# Questions and Answers on a Nanobody for a Bacterial STAS Domain Protein

Q: What is the target?

A: It is a STAS domain-containing protein from the bacterium Cerasicoccus, possibly shown as one domain of a longer chain. STAS domains take their name from sulfate transporters and anti-sigma factor antagonists.

Target sequence: MSTEHFTVQDLENGRLILLQGQLHAAACGSMNDDLLAVCEETDGPVTFDLGGVSFVASSFLRTVLTVNRAKARDAGFAIINVQPEVKKVFKMAGLWDALGMSKTN

Q: What is the binder, and where does it sit?

A: It is a nanobody, a single antibody domain that binds mainly through three loops, CDR1, CDR2 and CDR3. Residues are numbered sequentially along each chain, not by an antibody scheme.

Starting binder sequence: QVQLVESGGGLVQAGGSLRLSCAASGSLSSIIEMGWYRQAPGKQRELVAAILLGILTDYADSVKGRFTISRDNAKNTVYLQMNSLKPGDTAVYYCNLDILRGGIFYDYWGQGTQVTVSS

Computed backbone of the complex, before any changes:
């Protein structure tokens, strides 16, 4: 269920999205749609906090890339607090540096 | 560019086993995930099992402990060993392969293979 995997905190400028749990493909279906909707309706920068996330499926990586394309050059997009095993996934997928995660983690 | 050839489906009695295979060929650099989905009549396609980056496995709750996904790295072939089959496992099983290249995901699907589990 999408809301059991993330909460949205409104900031003075933008939003912080706190994700949690194991983001298996089965969990990611409606969660990913909800994340995209929140990001699309946010005028300011978006930050994903992955401090509570211990597993990610490729569909989540797809969502991250979609948000990055929509937000990074204008309002801003950042990913923080990435756990070691999830860091391995982003590095193996070739996304760690491309998403600026070396600068935010 | 990418071709997926599935095999191993068929009719089996409840409690039996089947092994599905999916051989991938073509432009296979940058594979990020390989897996199996299934679709029963009147239902949406659902994940059964997947291997992310050749190292992390993910299973639907309904098949955990009964199904095992594995990959032959040399042959770019993914297998689904299905044990303790139940009538509820009856579906068309599809092989899926995702490639991430240049920041773009490319999805490829097999033609599907029917698995029918009789009670």
């Amino acid at each position: 269920m999408s809301t059991e995997h993330f909460t949205v905190q409104d900031l003075e400028n933008g939003r912080l999205i706190l994700l949690q749990g194991q983001l298996h493909a089965a969990a990611c279906g409606s969660m990913n749609d909800d994340l995209l909707a929140v990001c699309e309706e946010t005028d300011g920068p978006v930050t994903f906090d992955l401090g509570g996330v211990s597993f990610v499926a490729s569909s989540f990586l797809r969502t991250v890339l979609t948000v990055n394309r929509a937000k990074a050059r204008d309002a801003g997009f950042a990913i923080i607090n990435v756990q070691p095993e999830v860091k391995k996934v982003f590095k193996m997928a070739g996304l760690w540096d491309a998403l600026g995660m070396s600068k935010t983690n | 560019q990418v071709q997926l050839v599935e095999s191993g489906g068929g009719l089996v009695q409840a409690g039996g086993s089947l092994r599905l295979s999916c051989a991938a060929s073509g432009s296979l650099s940058s594979i990020i995930e390989m897996g199996w989905y299934r679709q029963a009549p009147g239902k949406q396609r659902e994940l059964v099992a997947a291997i992310l980056l050749g190292i992390l496995t993910d299973y639907a709750d309904s098949v955990k402990g009964r199904f095992t996904i594995s990959r032959d790295n040399a042959k770019n072939t993914v297998y689904l060993q299905m044990n303790s089959l139940k009538p509820g496992d009856t579906a068309v099983y599809y092989c899926n392969l995702d490639i991430l290249r240049g920041g773009i995901f490319y999805d490829y699907w097999g033609q599907g293979t029917q698995v029918t589990v009789s009670s």

In the starting model, CDR2 covers target His24, Ala25, Phe55, Ala57, Val89 and Met92. CDR3 lies over target Leu61, Arg62, Leu65, Arg69 and Leu95, and CDR1 reaches target Ser58. The site is mostly greasy, with a few polar or charged spots. Both the structures and the outcomes below are a prediction model's reading of the interface; nothing here was measured in a laboratory. Each variant is compared with the incumbent, the best design so far.

## 1. Aspartate 58 to glutamate

Q: Binder Asp58, in CDR2, hydrogen-bonds to target His24 and to the backbone of target Ala25. Does swapping aspartate 58 to glutamate make the binder stick better?

A: No, it is predicted to make binding much worse, so the incumbent stays. Asp58 also packs against target His24 and Phe55, whereas Glu58 has no reliably modelled placement. The charge is unchanged, so the extra length is the likely problem.

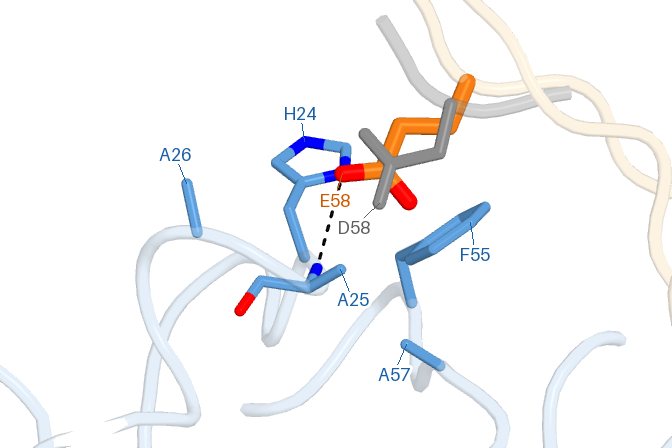
Close-up of aspartate 58 to glutamate, with target His24, Ala25, Ala26, Phe55 and Ala57; the old side chain is gray, the new one orange and the target blue. Each close-up shows one of several predicted models, with close polar atoms joined by dashes; some don't hold up in repeat predictions, and the text doesn't count them.

## 2. Glycine 103 to leucine

Q: Binder Gly103, in CDR3, has no side chain and meets target Arg69 through a backbone hydrogen bond. Give a call on glycine 103 to leucine: keep, cut or indifferent?

A: Keep; binding is predicted to improve greatly, and this variant becomes the incumbent. The backbone bond is no longer seen, and Leu103 makes only light contact with target Leu65, Arg69, Leu95 and Ala98. A greasy side chain probably suits these mostly nonpolar neighbors, though such light contacts do not fully explain so large a gain.

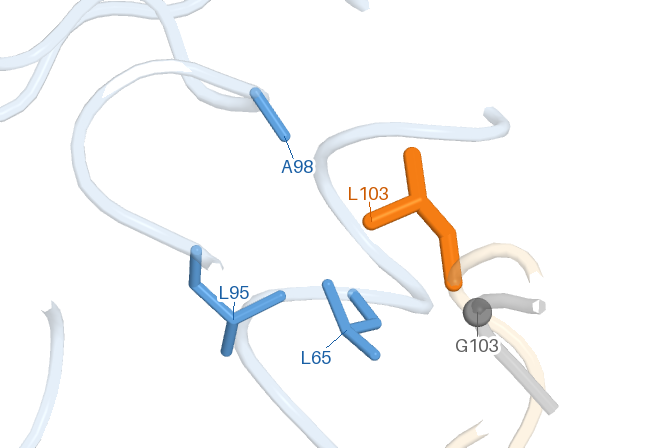
Close-up of glycine 103 to leucine, with target Leu65, Leu95 and Ala98.

## 3. Leucine 103 to arginine

Q: Is the variant with leucine 103 swapped to arginine predicted to bind the target more strongly?

A: No, it appears to bind much more weakly, and the incumbent stays. Arg103 packs more firmly than Leu103 did, against target Leu65 and Ala98, yet it still loses. A likely reason is that a charged group is poorly suited to greasy surroundings.

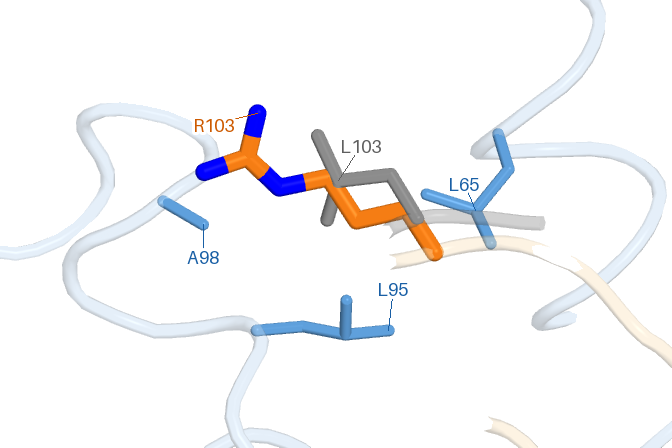
Close-up of leucine 103 to arginine, with target Leu65, Leu95 and Ala98.

## 4. Aspartate 58 to glycine

Q: What is the expected binding outcome of aspartate 58 to glycine, in CDR2, relative to the incumbent?

A: Likely much impaired, so the swap is dropped. Asp58's hydrogen bonds to target His24 and the Ala25 backbone vanish, and Gly58 holds no steady contact with the target. With no side chain, glycine presumably cannot replace what aspartate supplies.

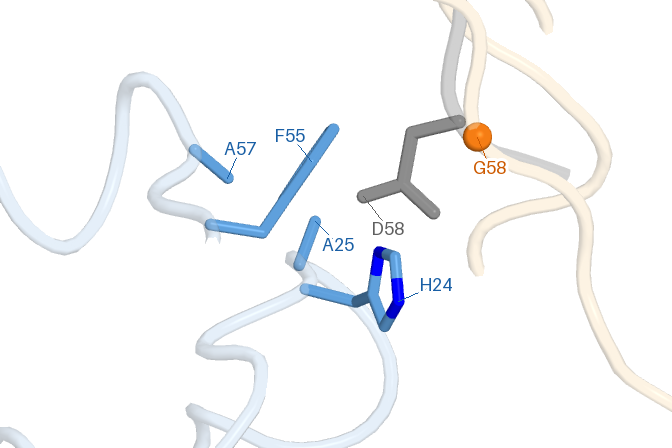
Close-up of aspartate 58 to glycine, with target His24, Ala25, Phe55 and Ala57.

## 5. Glutamate 33 to leucine

Q: Binder Glu33, in CDR1, hydrogen-bonds to target Ser58. Does glutamate 33 to leucine make the binder stick better?

A: No, it is predicted to make binding worse, and the incumbent stays. Leu33 still packs against target Ser58, but the hydrogen bond is gone. Leucine's side chain is nonpolar and cannot form one, which probably accounts for the loss.

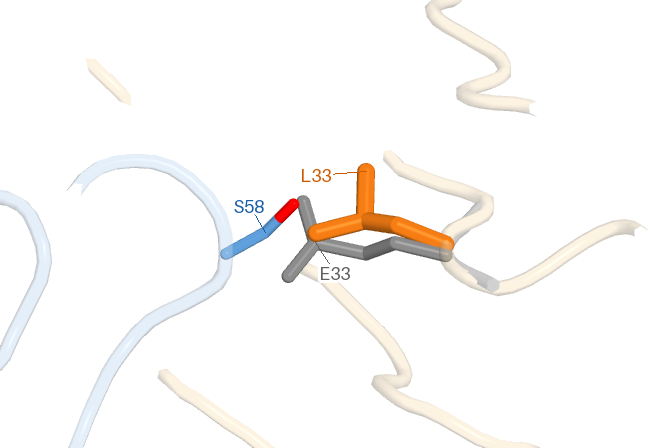
Close-up of glutamate 33 to leucine, with target Ser58.

## 6. Phenylalanine 105 to glycine

Q: Binder Phe105, in CDR3, packs against target Leu61, Arg62 and Leu65. Keep, cut or indifferent on phenylalanine 105 to glycine?

A: Cut; binding is predicted to worsen greatly. Gly105 only grazes target Leu65. Ile32, Asp98 and Leu103 of the binder pick up new contacts, but these do not make up for it. The loss of a large aromatic side chain is the likely cause.

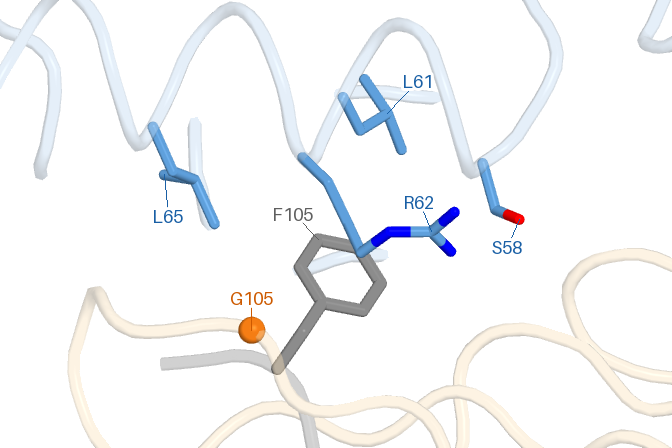
Close-up of phenylalanine 105 to glycine, with target Ser58, Leu61, Arg62 and Leu65.

## 7. Phenylalanine 105 to glutamate

Q: Target Arg62 is positively charged, and glutamate is negative. Is the phenylalanine 105 to glutamate variant predicted to bind more strongly?

A: No, it appears to bind much more weakly, and Phe105 stays. Glu105 does form a salt bridge with target Arg62, but its packing on target Leu61 and Leu65 disappears. The new charge pair probably does not repay the lost greasy contact.

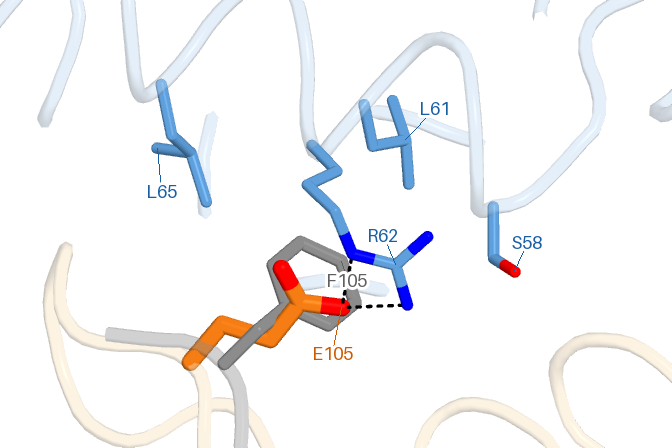
Close-up of phenylalanine 105 to glutamate, with target Ser58, Leu61, Arg62 and Leu65.

## 8. Aspartate 58 to glutamate, with leucine at 103

Q: The incumbent now carries Leu103. What is the expected outcome of aspartate 58 to glutamate in this setting?

A: Likely impaired relative to the incumbent, which stays. Glu58 keeps its hydrogen bond to the backbone of target Ala25 and its packing on target His24, but loses the hydrogen bond to His24 and the contact with Phe55. Again, the longer side chain seems to fit less well.

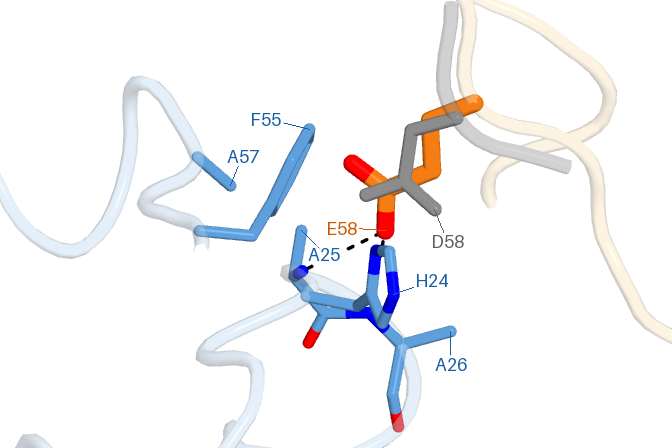
Close-up of aspartate 58 to glutamate in the Leu103 design, with target His24, Ala25, Ala26, Phe55 and Ala57.

## 9. Aspartate 58 to serine

Q: Serine is small and polar but uncharged. Does aspartate 58 to serine make the binder stick better?

A: No, binding is predicted to get worse, and the swap is not kept. Ser58 only brushes target His24 and Phe55, and both of Asp58's hydrogen bonds are lost. The shorter, neutral side chain is probably a poor stand-in.

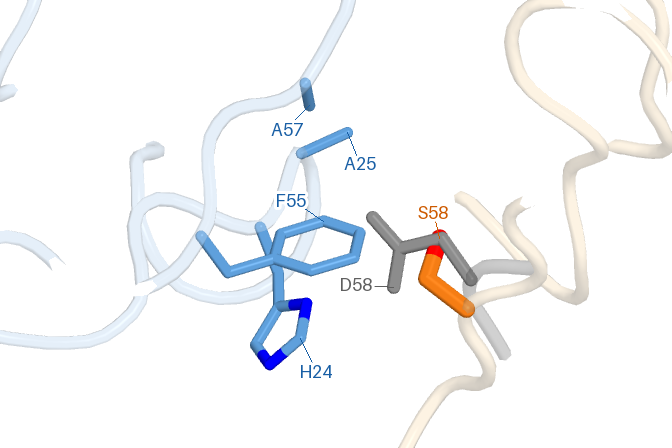
Close-up of aspartate 58 to serine, with target His24, Ala25, Phe55 and Ala57.

## 10. Phenylalanine 105 to histidine

Q: Histidine is aromatic like phenylalanine, but more polar. Keep, cut or indifferent on phenylalanine 105 to histidine?

A: Cut; binding is predicted to worsen greatly. The model gives His105 no dependable position, so the packing on target Leu61, Arg62 and Leu65 cannot be counted on. Histidine's polarity may be the drawback here.

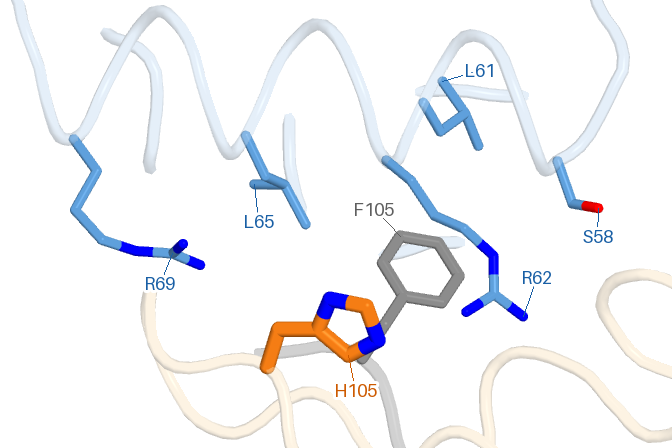
Close-up of phenylalanine 105 to histidine, with target Ser58, Leu61, Arg62, Leu65 and Arg69.

## 11. Isoleucine 32 to valine

Q: Binder Ile32, in CDR1, lightly touches target Leu61 and Ala93. Is the isoleucine 32 to valine variant predicted to bind more strongly?

A: No, it appears to bind more weakly, and Ile32 stays. Val32 has no steady contact with the target, perhaps because it is slightly smaller. The contacts being lost were faint, so they explain the result only in part.

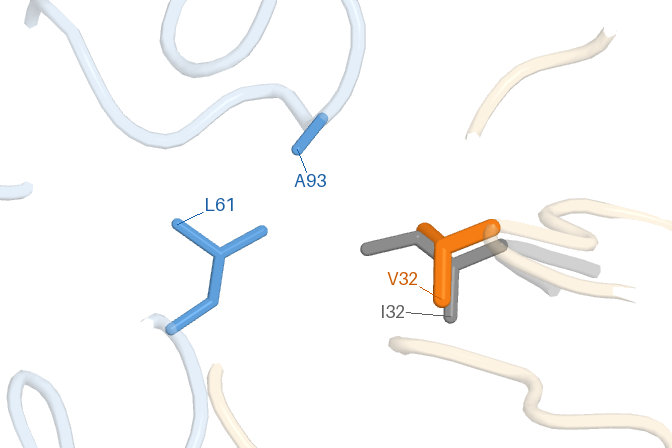
Close-up of isoleucine 32 to valine, with target Leu61 and Ala93.

## 12. Aspartate 58 to asparagine

Q: Asparagine is close to aspartate in size but carries no charge. What is the expected outcome of aspartate 58 to asparagine?

A: Likely much impaired, so the incumbent stays. Asn58 still packs against target His24, but the hydrogen bonds to His24 and the Ala25 backbone are gone. With size nearly matched, the missing negative charge is the likely reason.

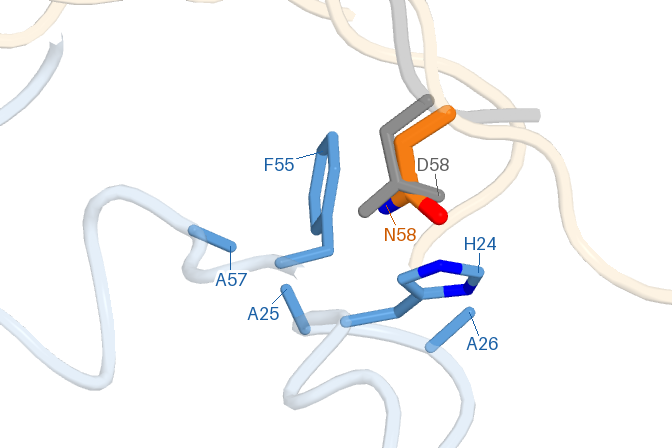
Close-up of aspartate 58 to asparagine, with target His24, Ala25, Ala26, Phe55 and Ala57.

## 13. Leucine 100 to histidine

Q: Binder Leu100, in CDR3, packs against target Leu95. Does leucine 100 to histidine make the binder stick better?

A: No, it is predicted to make binding much worse. His100 keeps the packing on target Leu95 and adds a hydrogen bond to the backbone of target Ala93, while binder Glu33 loses its bond to target Ser58. A polar ring is probably less at home here than leucine.

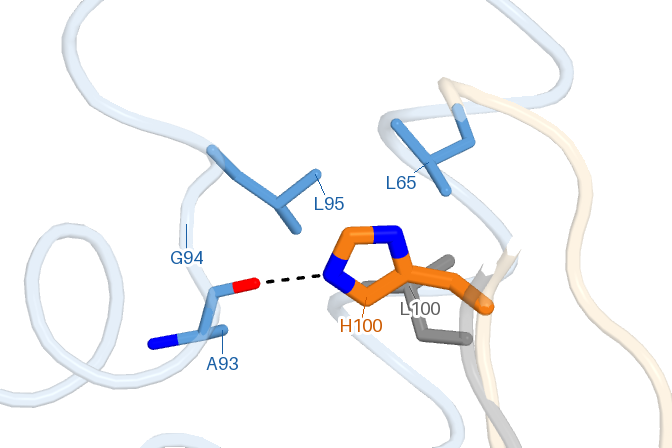
Close-up of leucine 100 to histidine, with target Leu65, Ala93, Gly94 and Leu95.

## 14. Aspartate 107 to tryptophan

Q: Binder Asp107, in CDR3, sits by target Arg62, with only light contact in the incumbent. Keep, cut or indifferent on aspartate 107 to tryptophan?

A: Cut; binding is predicted to worsen greatly. Trp107 packs more fully on target Arg62, but elsewhere Glu33's bond to target Ser58 and Leu56's packing on target Phe55 are lost. Giving up a negative charge beside a positive arginine may also hurt.

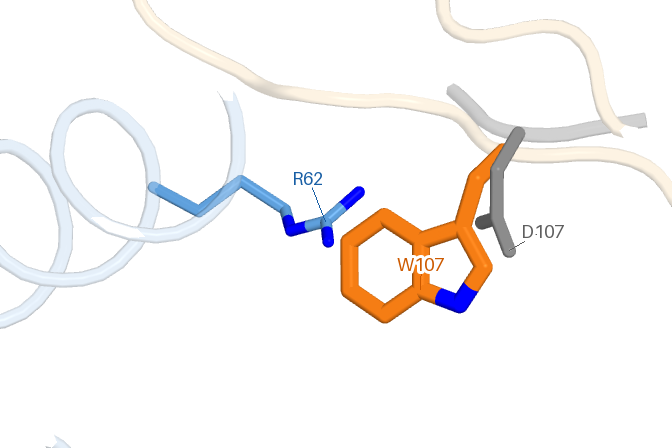
Close-up of aspartate 107 to tryptophan, with target Arg62.

## 15. Phenylalanine 105 to tryptophan

Q: Tryptophan is larger than phenylalanine and also aromatic. Is the phenylalanine 105 to tryptophan variant predicted to bind more strongly?

A: No, it appears comparable, and the incumbent keeps Phe105. Trp105 holds the packing on target Leu61, Arg62 and Leu65 and adds Ser58. Elsewhere, the salt bridge from binder Asp98 to target Arg62 is lost. Both side chains are broad and largely nonpolar, which probably explains the tie.

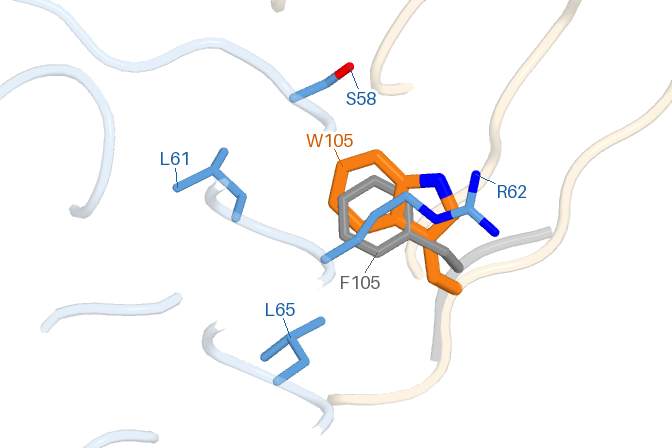
Close-up of phenylalanine 105 to tryptophan, with target Ser58, Leu61, Arg62 and Leu65.

## 16. Leucine 56 to tryptophan

Q: Binder Leu56, in CDR2, packs against target Phe55. What is the expected outcome of leucine 56 to tryptophan?

A: Likely improved, and this variant becomes the incumbent. Trp56 keeps target Phe55 and also packs on Glu85, Lys88, Val89 and Met92, with a hydrogen bond to Glu85. Its larger surface probably lets it cover more of the target.

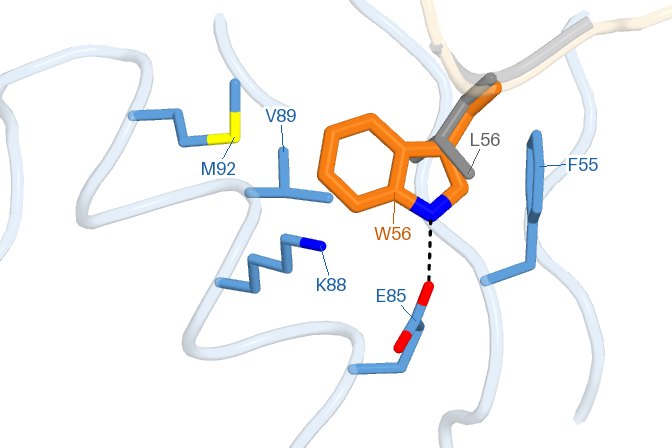
Close-up of leucine 56 to tryptophan, with target Phe55, Glu85, Lys88, Val89 and Met92.

## 17. Serine 30 to asparagine

Q: Binder Ser30, in CDR1, has no steady contact with the target. Does serine 30 to asparagine make the binder stick better?

A: No, binding is predicted to stay roughly where it was, and the incumbent is retained. Asn30 just grazes target Ala93. One polar residue replaces another at the edge of the interface, so little change is unsurprising.

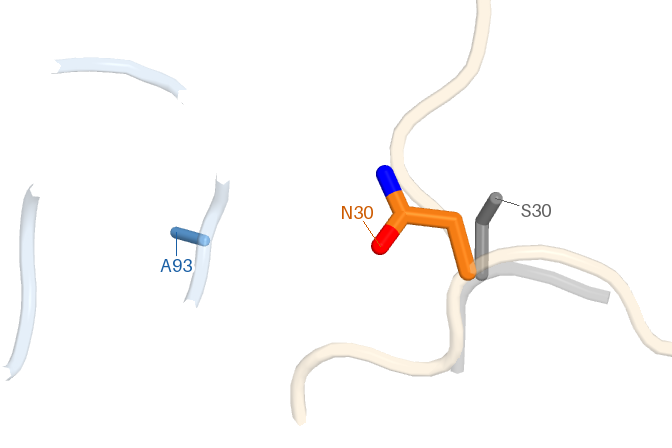
Close-up of serine 30 to asparagine, with target Ala93.

## 18. Aspartate 98 to alanine

Q: Binder Asp98, in CDR3, forms a salt bridge with target Arg62. Keep, cut or indifferent on aspartate 98 to alanine?

A: Keep; binding is predicted to improve, and this variant becomes the incumbent. Ala98 merely touches target Arg62, and the salt bridge is gone. The contacts do not explain why losing it should help.

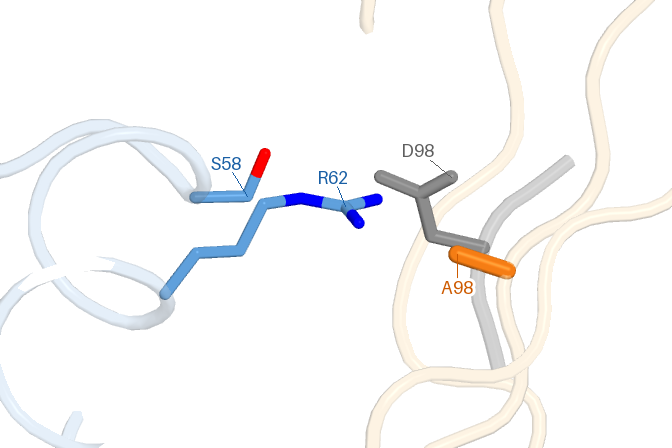
Close-up of aspartate 98 to alanine, with target Ser58 and Arg62.

## 19. Leucine 52 to aspartate

Q: Binder Leu52, in CDR2, lightly touches target Val56, Ser58, Leu61 and Val89. Is the leucine 52 to aspartate variant predicted to bind more strongly?

A: No, it appears to bind much more weakly, and Leu52 stays. Asp52 gains hydrogen bonds to the side chain and backbone of target Ser58, but binder Leu53 loses its packing on target Met92 and Ala93. A charge in a largely greasy area is probably costly.

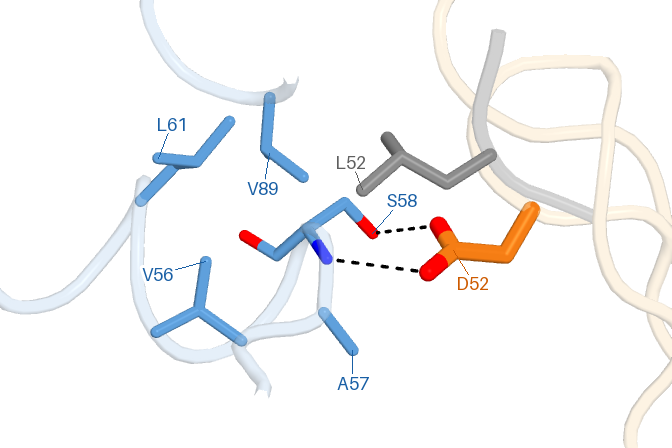
Close-up of leucine 52 to aspartate, with target Val56, Ala57, Ser58, Leu61 and Val89.

## The overall best

Q: Which design comes out ahead?

A: The one carrying Leu103, Trp56 and Ala98, predicted to bind far better than the starting design.

Final binder sequence: QVQLVESGGGLVQAGGSLRLSCAASGSLSSIIEMGWYRQAPGKQRELVAAILLGIWTDYADSVKGRFTISRDNAKNTVYLQMNSLKPGDTAVYYCNLAILRGLIFYDYWGQGTQVTVSS

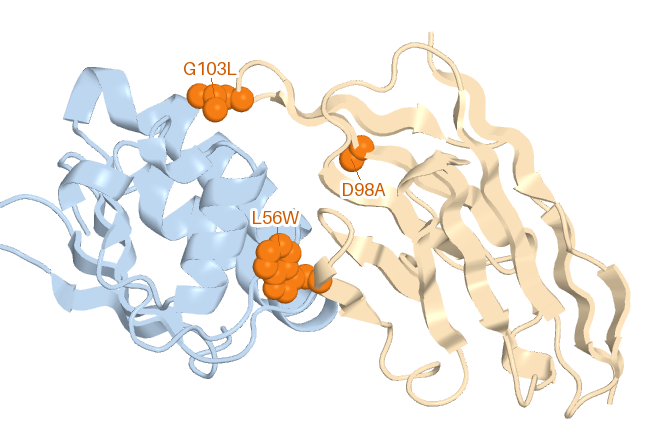
The whole final complex, with the target pale blue, the binder pale orange and the side chains that differ from the start as orange spheres.

## What this target wants from a binder

Q: Which positions carry the interface, and what does each need?

A: At 58, beside target His24 and Ala25, the predictions favor aspartate over every swap tried: glutamate, asparagine, serine and glycine. Both its length and its charge seem to matter. At 105, over target Leu61, Arg62 and Leu65, they favor a large, nonpolar aromatic; phenylalanine and tryptophan tie, while glycine, glutamate and histidine fall far behind.

Leucine is favored at 103 over glycine or arginine, at 100 over histidine and at 52 over aspartate. At 56, tryptophan is favored over leucine, reaching target Glu85, Lys88, Val89 and Met92. Glutamate at 33 serves target Ser58 better than leucine does, and isoleucine at 32 edges out valine. Position 30 tolerates serine or asparagine.

Q: What should be avoided?

A: The predictions disfavor placing polar or charged groups where greasy packing does the work. New hydrogen bonds or salt bridges did not rescue such swaps at 52, 100 or 105. Nor is every charge near target Arg62 worth having: aspartate is favored over tryptophan at 107, yet alanine is favored over aspartate at 98, for reasons the contacts leave open.